User: The target is the arrestin C-terminal-like domain-containing protein from Oppiella nova, possibly just one domain of it.

Target sequence: MDKIQLKDLDISLEGNKRNYMPGDTVNGTVSFTVTGGRMEVSRVRIALTCQTKTSWVENPGLRQHREGHTYSDQKTYIHFVYKIPDQLALKHLEPGKHQIPFDFKLPVEDIAPSYESDHGVIEYYVEVTIDETTVDEVQTVKTGITVQAPMRNNLHVSVDGTVEKVFTFPSVGVGSIKMYASVVKKGFASGHRIEVDSFTWNRSSLDATPRVTLYQTQVYMCGERHKAVDVALTDALVGQVIKGSAQGMESFVLTIPDGLPLSFKSSLITVKYFAHLTLDIPYAIDLHINLPIVITTKEALNNEIIIT

Starting binder sequence: MFFDDDGGLAYELTDEQLEELKNIISPEFLEELKEEYKEENGTDDDITDDEILRANAKNLYHLLDEWDF

Predicted starting complex, target first:
Amino acid sequence: MDKIQLKDLDISLEGNKRNYMPGDTVNGTVSFTVTGGRMEVSRVRIALTCQTKTSWVENPGLRQHREGHTYSDQKTYIHFVYKIPDQLALKHLEPGKHQIPFDFKLPVEDIAPSYESDHGVIEYYVEVTIDETTVDEVQTVKTGITVQAPMRNNLHVSVDGTVEKVFTFPSVGVGSIKMYASVVKKGFASGHRIEVDSFTWNRSSLDATPRVTLYQTQVYMCGERHKAVDVALTDALVGQVIKGSAQGMESFVLTIPDGLPLSFKSSLITVKYFAHLTLDIPYAIDLHINLPIVITTKEALNNEIIIT
Amino acid sequence: MFFDDDGGLAYELTDEQLEELKNIISPEFLEELKEEYKEENGTDDDITDDEILRANAKNLYHLLDEWDF
Repeated sequence: MDKIQLKDLDISLEGNKRNYMPGDTVNGTVSFTVTGGRMEVSRVRIALTCQTKTSWVENPGLRQHREGHTYSDQKTYIHFVYKIPDQLALKHLEPGKHQIPFDFKLPVEDIAPSYESDHGVIEYYVEVTIDETTVDEVQTVKTGITVQAPMRNNLHVSVDGTVEKVFTFPSVGVGSIKMYASVVKKGFASGHRIEVDSFTWNRSSLDATPRVTLYQTQVYMCGERHKAVDVALTDALVGQVIKGSAQGMESFVLTIPDGLPLSFKSSLITVKYFAHLTLDIPYAIDLHINLPIVITTKEALNNEIIIT
Repeated sequence: MFFDDDGGLAYELTDEQLEELKNIISPEFLEELKEEYKEENGTDDDITDDEILRANAKNLYHLLDEWDF
């Protein structure tokens, strides 16, 4: 009680807003109370930081040692320091309550969304550091925010793919199977549906069955080392058998799960999506097509005309 | 060579894609992958550049330019 103290260091965001878009302004106030006398301070620093980290373990059979090895990396994507007006007045803090307003404008472009997974994170936070000279202490407080940075370009562009295999069959001779698949647009939001059109020309004696699954791929980096994680987001939709010497056309409707991470690319973490078509051919190599899908927001889909 | 160890998702690299990867990946990392393969399989047998790239296709195909948003 008799000692000089800086207490209750806190960051409040205007309106308690924690969700932001590129180009938004993060408005807030740093507050604290000085008791017991006048506090000498060498620095008050208010910063907005975006930091990313990756970490994963590889199996023992891929290493010099028989035990697993951890690969990890980190990078600061954004670090903005707020210029406090009248910084000299903050070097001698009188007893009582203090409030320091701040604002940070998020970049309009080249900004990654907040992201969290087992192998990597992209996190945004406001951080306050006060170097208390009187007591030779440093206090740091941070508060997290969520940034959604949806992709806006080329959301209504169609995507297609084709694959063909030639088979040599014992006792039967040469056959072929060709598959074509398409979606009329590549941009979607969580909870929406994707219509995938497939066409198969079966010039073989084998039966072939198309199926479609929505996949997510996560890519994590540490130098040249990288880890790819593929996640099936839906059950496979299995189509009708296309008999030998026949052709078929079928449309599939994939339902996109709610709450998916946005599609994005950044230096340490990339998240991508595909409609993956497989043509199942018993006793032979299956055929595959990947159709790139962009998971974005409803707002981005409705405001694409702003995107150049 | 064909790998399908993740529930039906398969990656085939064309000869063109293999050549593109050889231009992207450092020779040092390529040799590291080969040494890890030899250790995992208990062999001193040489493995070709093409063979090791195909064995790692799942992780490496993300470096190809055809991944566009």

Reply: Every structure and outcome here is computed by prediction, not measured in an assay.

User: The binder's L60, in helix 3, only grazes the target's H226. What does L60→M do?

Reply: It is predicted to be harmless but no improvement, so the starting sequence stays as the working design. Methionine grazes H226 just as leucine does. Exchanging one flexible hydrophobic side chain for another apparently adds little here.

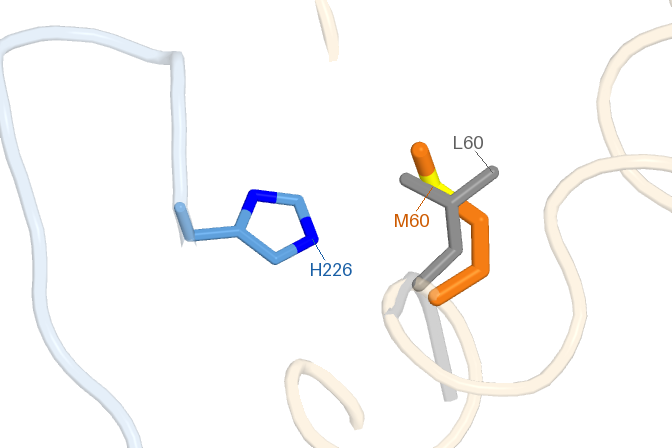
L60→M beside the target's H226, with the old side chain gray, the new one orange and target residues blue. These views use one predicted model apiece and draw its polar contacts as dashes; some don't hold up in repeat predictions, and the text doesn't count them.

User: The binder's E12 sits in a loop, with no steady target contact. How does E12→I fare?

Reply: It comes out ahead in the prediction and joins the working design. Isoleucine makes no steady contact either, so the contacts don't explain the gain. Removing a charge or restricting the loop with a branched side chain might matter, but both are guesses.

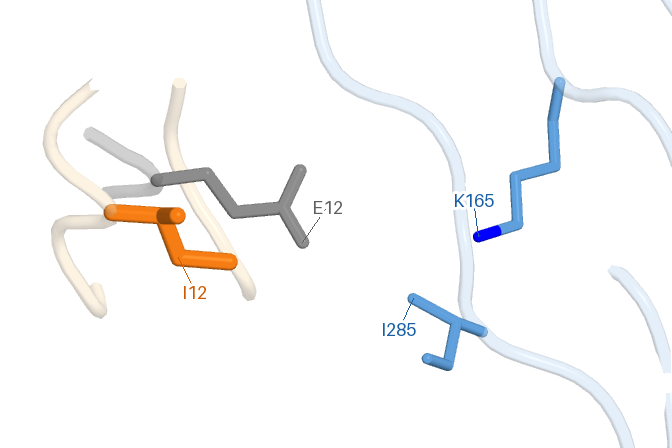
E12→I, shown with the target's K165 and I285.

User: In binder helix 2, N41 lightly touches the target's R63. What about N41→L?

Reply: That is a predicted loss, and N41 stays. Leucine has no steady target contact, and elsewhere the binder's W67 comes off the target's T217. A polar side chain may suit the neighborhood of an arginine better, though such a faint contact is thin evidence.

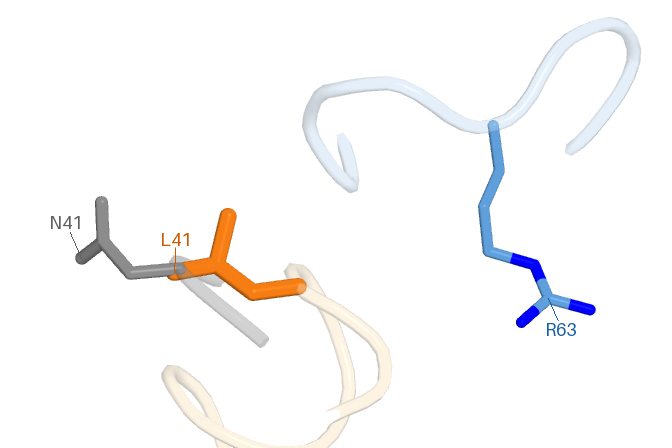
N41→L near the target's R63.

User: The binder's A10 is a loop residue without a steady partner on the target. What happens with A10→P?

Reply: The mutation is predicted to be helpful and is carried forward alongside I12. Proline packs against the target's H276 and H288, although the binder's F3 gives up its own contact with H288. Farther off, the binder's H62 gains a hydrogen bond to the target's K272. The proline ring probably offers the histidines a compact surface while stiffening the loop.

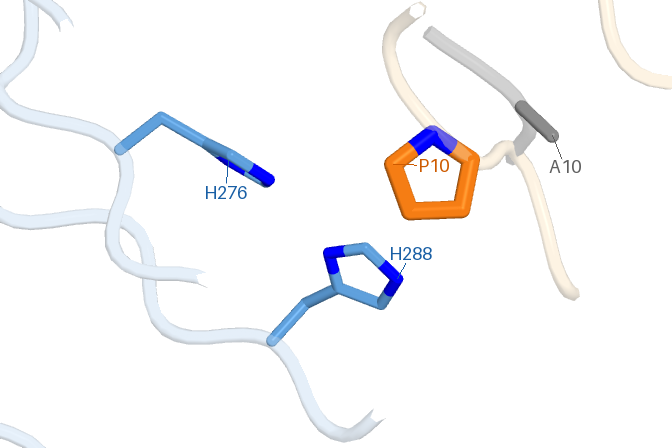
A10→P with the target's H276 and H288.

User: K58, in binder helix 3, rests against the target's A228. How does K58→F compare with the working design?

Reply: It falls far behind in the prediction, so lysine stays. The variant yields no reliable binding pose, leaving no new contacts to interpret. Possibly a rigid ring fits poorly where a slender, flexible chain lies, or the positive charge is useful near the target's D230.

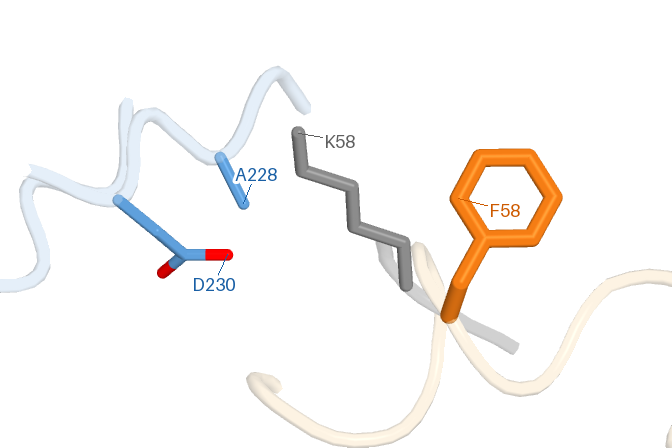
K58→F with the target's A228 and D230.

User: The binder's P10 lies against the target's H276 and H288. What does P10→G do?

Reply: The predicted loss is large, and proline is kept. Glycine only brushes H288 and the binder shifts, with its K58 and N59 losing their packing and hydrogen bond, respectively, at the target's A228. Glycine removes the ring and frees the backbone, so both surface and stiffness may explain why proline does best of the three residues seen here.

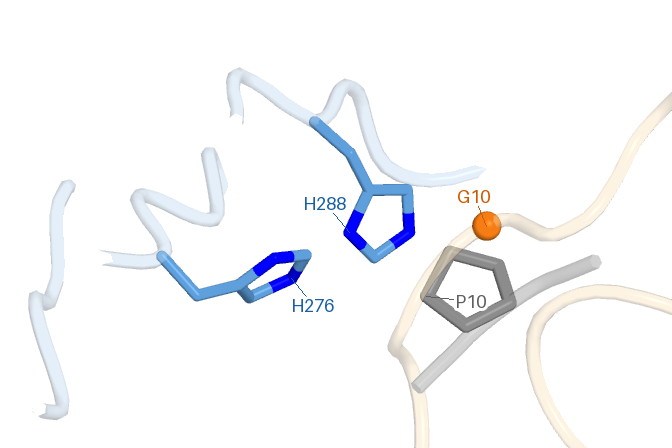
P10→G with the target's H276 and H288.

User: In the binder's tail, W67 packs against the target's F264 and K265. And W67→R?

Reply: It is predicted to be harmful, so the working design keeps tryptophan. Arginine makes only glancing contact with the target's P292. The binder's D68 gains a salt bridge to the target's K272, yet the variant still trails. A broad aromatic ring likely suits this patch better than a positive charge among the target's lysines.

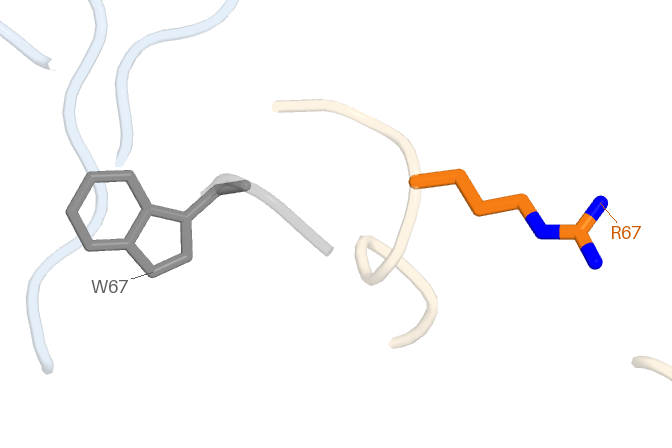
W67→R, with the old binder laid onto the new pose and no target residue close enough to draw.

User: E39, in binder helix 2, just brushes the target's R63. What comes of E39→N?

Reply: The prediction is essentially unchanged, and the mutation is not adopted. Asparagine brushes R63 too, while the binder's E40 picks up contact with the target's G61. The negative charge at position 39 seems to contribute little in this design.

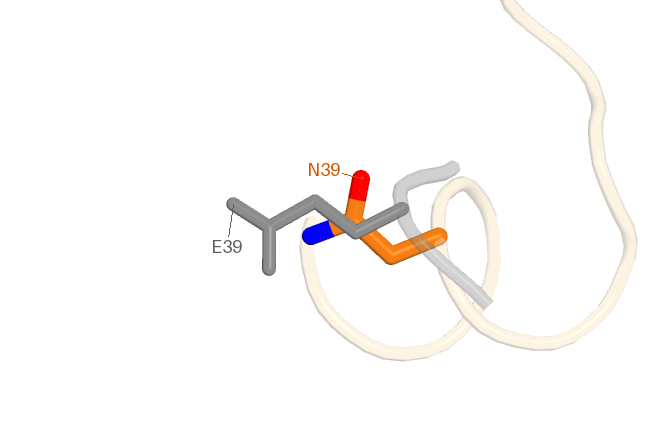
E39→N, with no target residue close enough to draw.

User: Back at the binder's K58, which packs on the target's A228, what about K58→I?

Reply: This variant comes out far behind in the prediction, and K58 remains. Isoleucine finds no steady contact and the pose moves. The binder's P10 leaves the target's H276, and its Y11 loses a hydrogen bond to the target's D230. With two differently shaped hydrophobic replacements both faring badly, lysine's flexibility or charge probably matters, though these variants cannot separate the two.

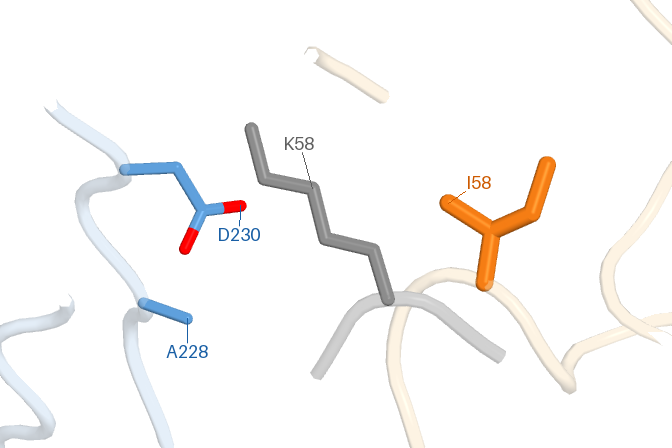
K58→I with the target's A228 and D230.

User: In the working design, the binder's L60 has no steady target contact. What does L60→Y do?

Reply: It brings a large predicted gain and enters the working design. Tyrosine packs against the target's H226 and hydrogen-bonds to the backbone of both E224 and H226. The pose adjusts, and the binder's N59 gains contact with the target's K227, although its H62 loses the bond to the target's K272. Tyrosine likely succeeds by pairing a flat ring with a hydroxyl that reaches exposed backbone, which neither leucine nor methionine offers.

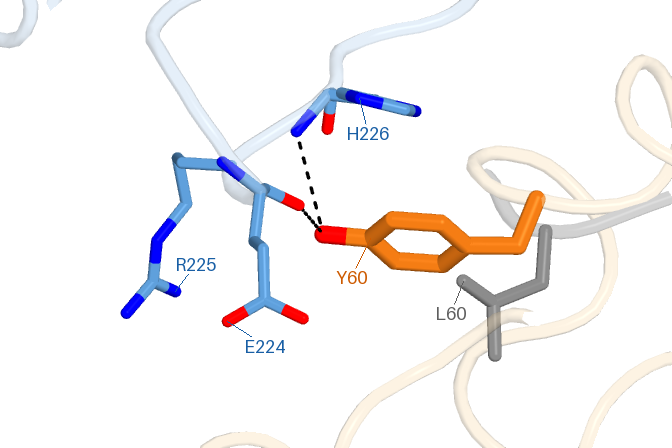
L60→Y with the target's E224, R225 and H226.

User: Next door, the binder's N59 packs on the target's H226 and K227 and hydrogen-bonds to the backbone of A228. How does N59→L fare?

Reply: It is predicted to be very harmful, so asparagine stays. Leucine still packs on H226 and bonds to it through the backbone, but the A228 bond is gone. The binder shifts, and its G7 loses a hydrogen bond to the target's Y215. Leucine is close in size but has no amide, suggesting that asparagine's bond helps position the helix against the target strand.

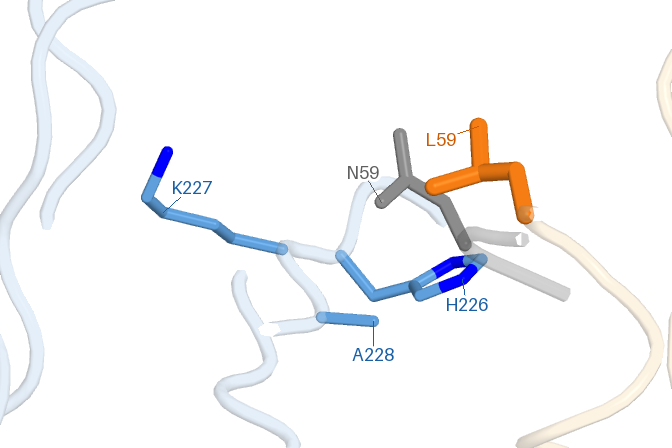
N59→L with the target's H226, K227 and A228.

User: L63, also in binder helix 3, leans on the target's H226. What about L63→F?

Reply: The result is a large predicted loss, and leucine is retained. Phenylalanine still packs on H226, but the binder's W67 loses the target's T217, V219 and T270. New salt bridges from the binder's D65 and D68 to the target's K272 do not compensate. The bulkier ring may displace the tail from its seat.

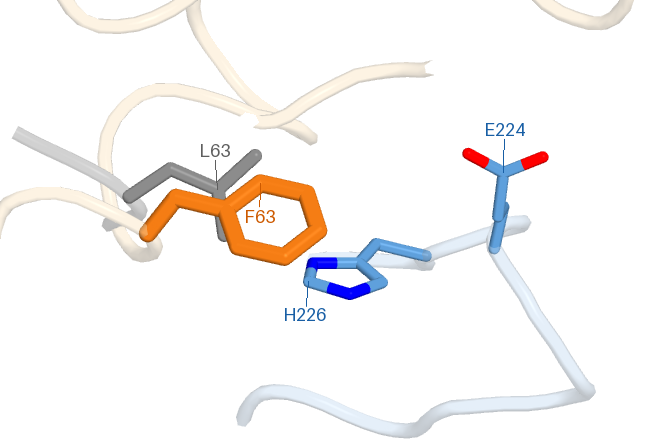
L63→F with the target's E224 and H226.

User: The binder's Y60 packs on the target's H226 and bonds to the backbone of E224 and H226. What happens with Y60→Q?

Reply: Glutamine lands far behind in the prediction, so Y60 stays. It makes no steady contact, and the binder's N59 also loses its bond to the target's A228. Glutamine can form hydrogen bonds, so polarity alone appears insufficient. The ring's shape and reach are probably needed as well.

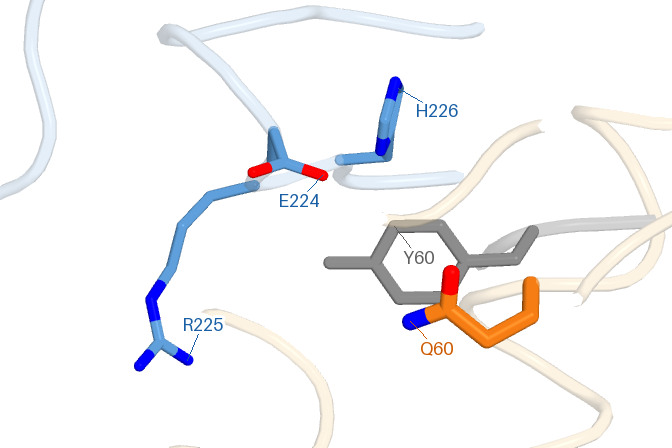
Y60→Q with the target's E224, R225 and H226.

User: H62, in binder helix 3, packs against the target's V219, M221 and H226, and hydrogen-bonds to H226. What does H62→Y do?

Reply: A large loss is predicted, and histidine is kept. Tyrosine holds on to V219 and packs and hydrogen-bonds with the target's T217, but gives up M221 and H226. The binder's W67 loses T217, and its Y60 loses the bond to the target's E224. The longer side chain seems to intrude on its neighbors, so a new hydrogen bond costs established contacts.

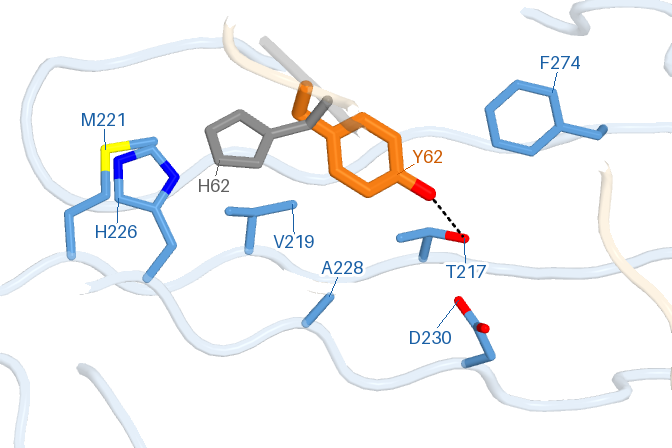
H62→Y with the target's T217, V219, M221, H226, A228, D230 and F274.

User: Which design is best overall?

Reply: The one carrying E12→I, A10→P and L60→Y comes out far ahead of the start in the prediction, with a confidently modelled interface.

Its sequence is: MFFDDDGGLPYILTDEQLEELKNIISPEFLEELKEEYKEENGTDDDITDDEILRANAKNYYHLLDEWDF

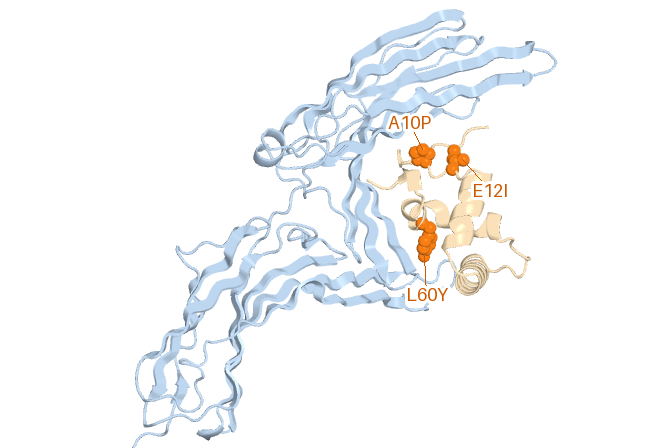
The whole final complex, with the target pale blue, the binder pale orange and the side chains that differ from the start as orange spheres.

User: What does this target want from a binder?

Reply: The predictions favor a closely fitted helix 3 along the target's E224 to A228. On the binder, that means flexible, charged lysine at 58, asparagine at 59 to bond with backbone, and tyrosine at 60 for both packing and hydrogen bonds. Histidine at 62 and leucine at 63 are preferred to larger rings.

On either side, the predictions favor proline at binder position 10 against the target's H276 and H288, and tryptophan at 67 across its T217, V219 and F274. Isoleucine at 12 helps for unclear reasons. The binder's E32 and E36 form salt bridges to the target's R225, and its L9, Y11 and F69 add packing, but none of these is varied here.

The changes to avoid, as modelled, are glycine at 10, leucine at 41 or 59, phenylalanine or isoleucine at 58, glutamine at 60, extra bulk at 62 or 63, and arginine at 67.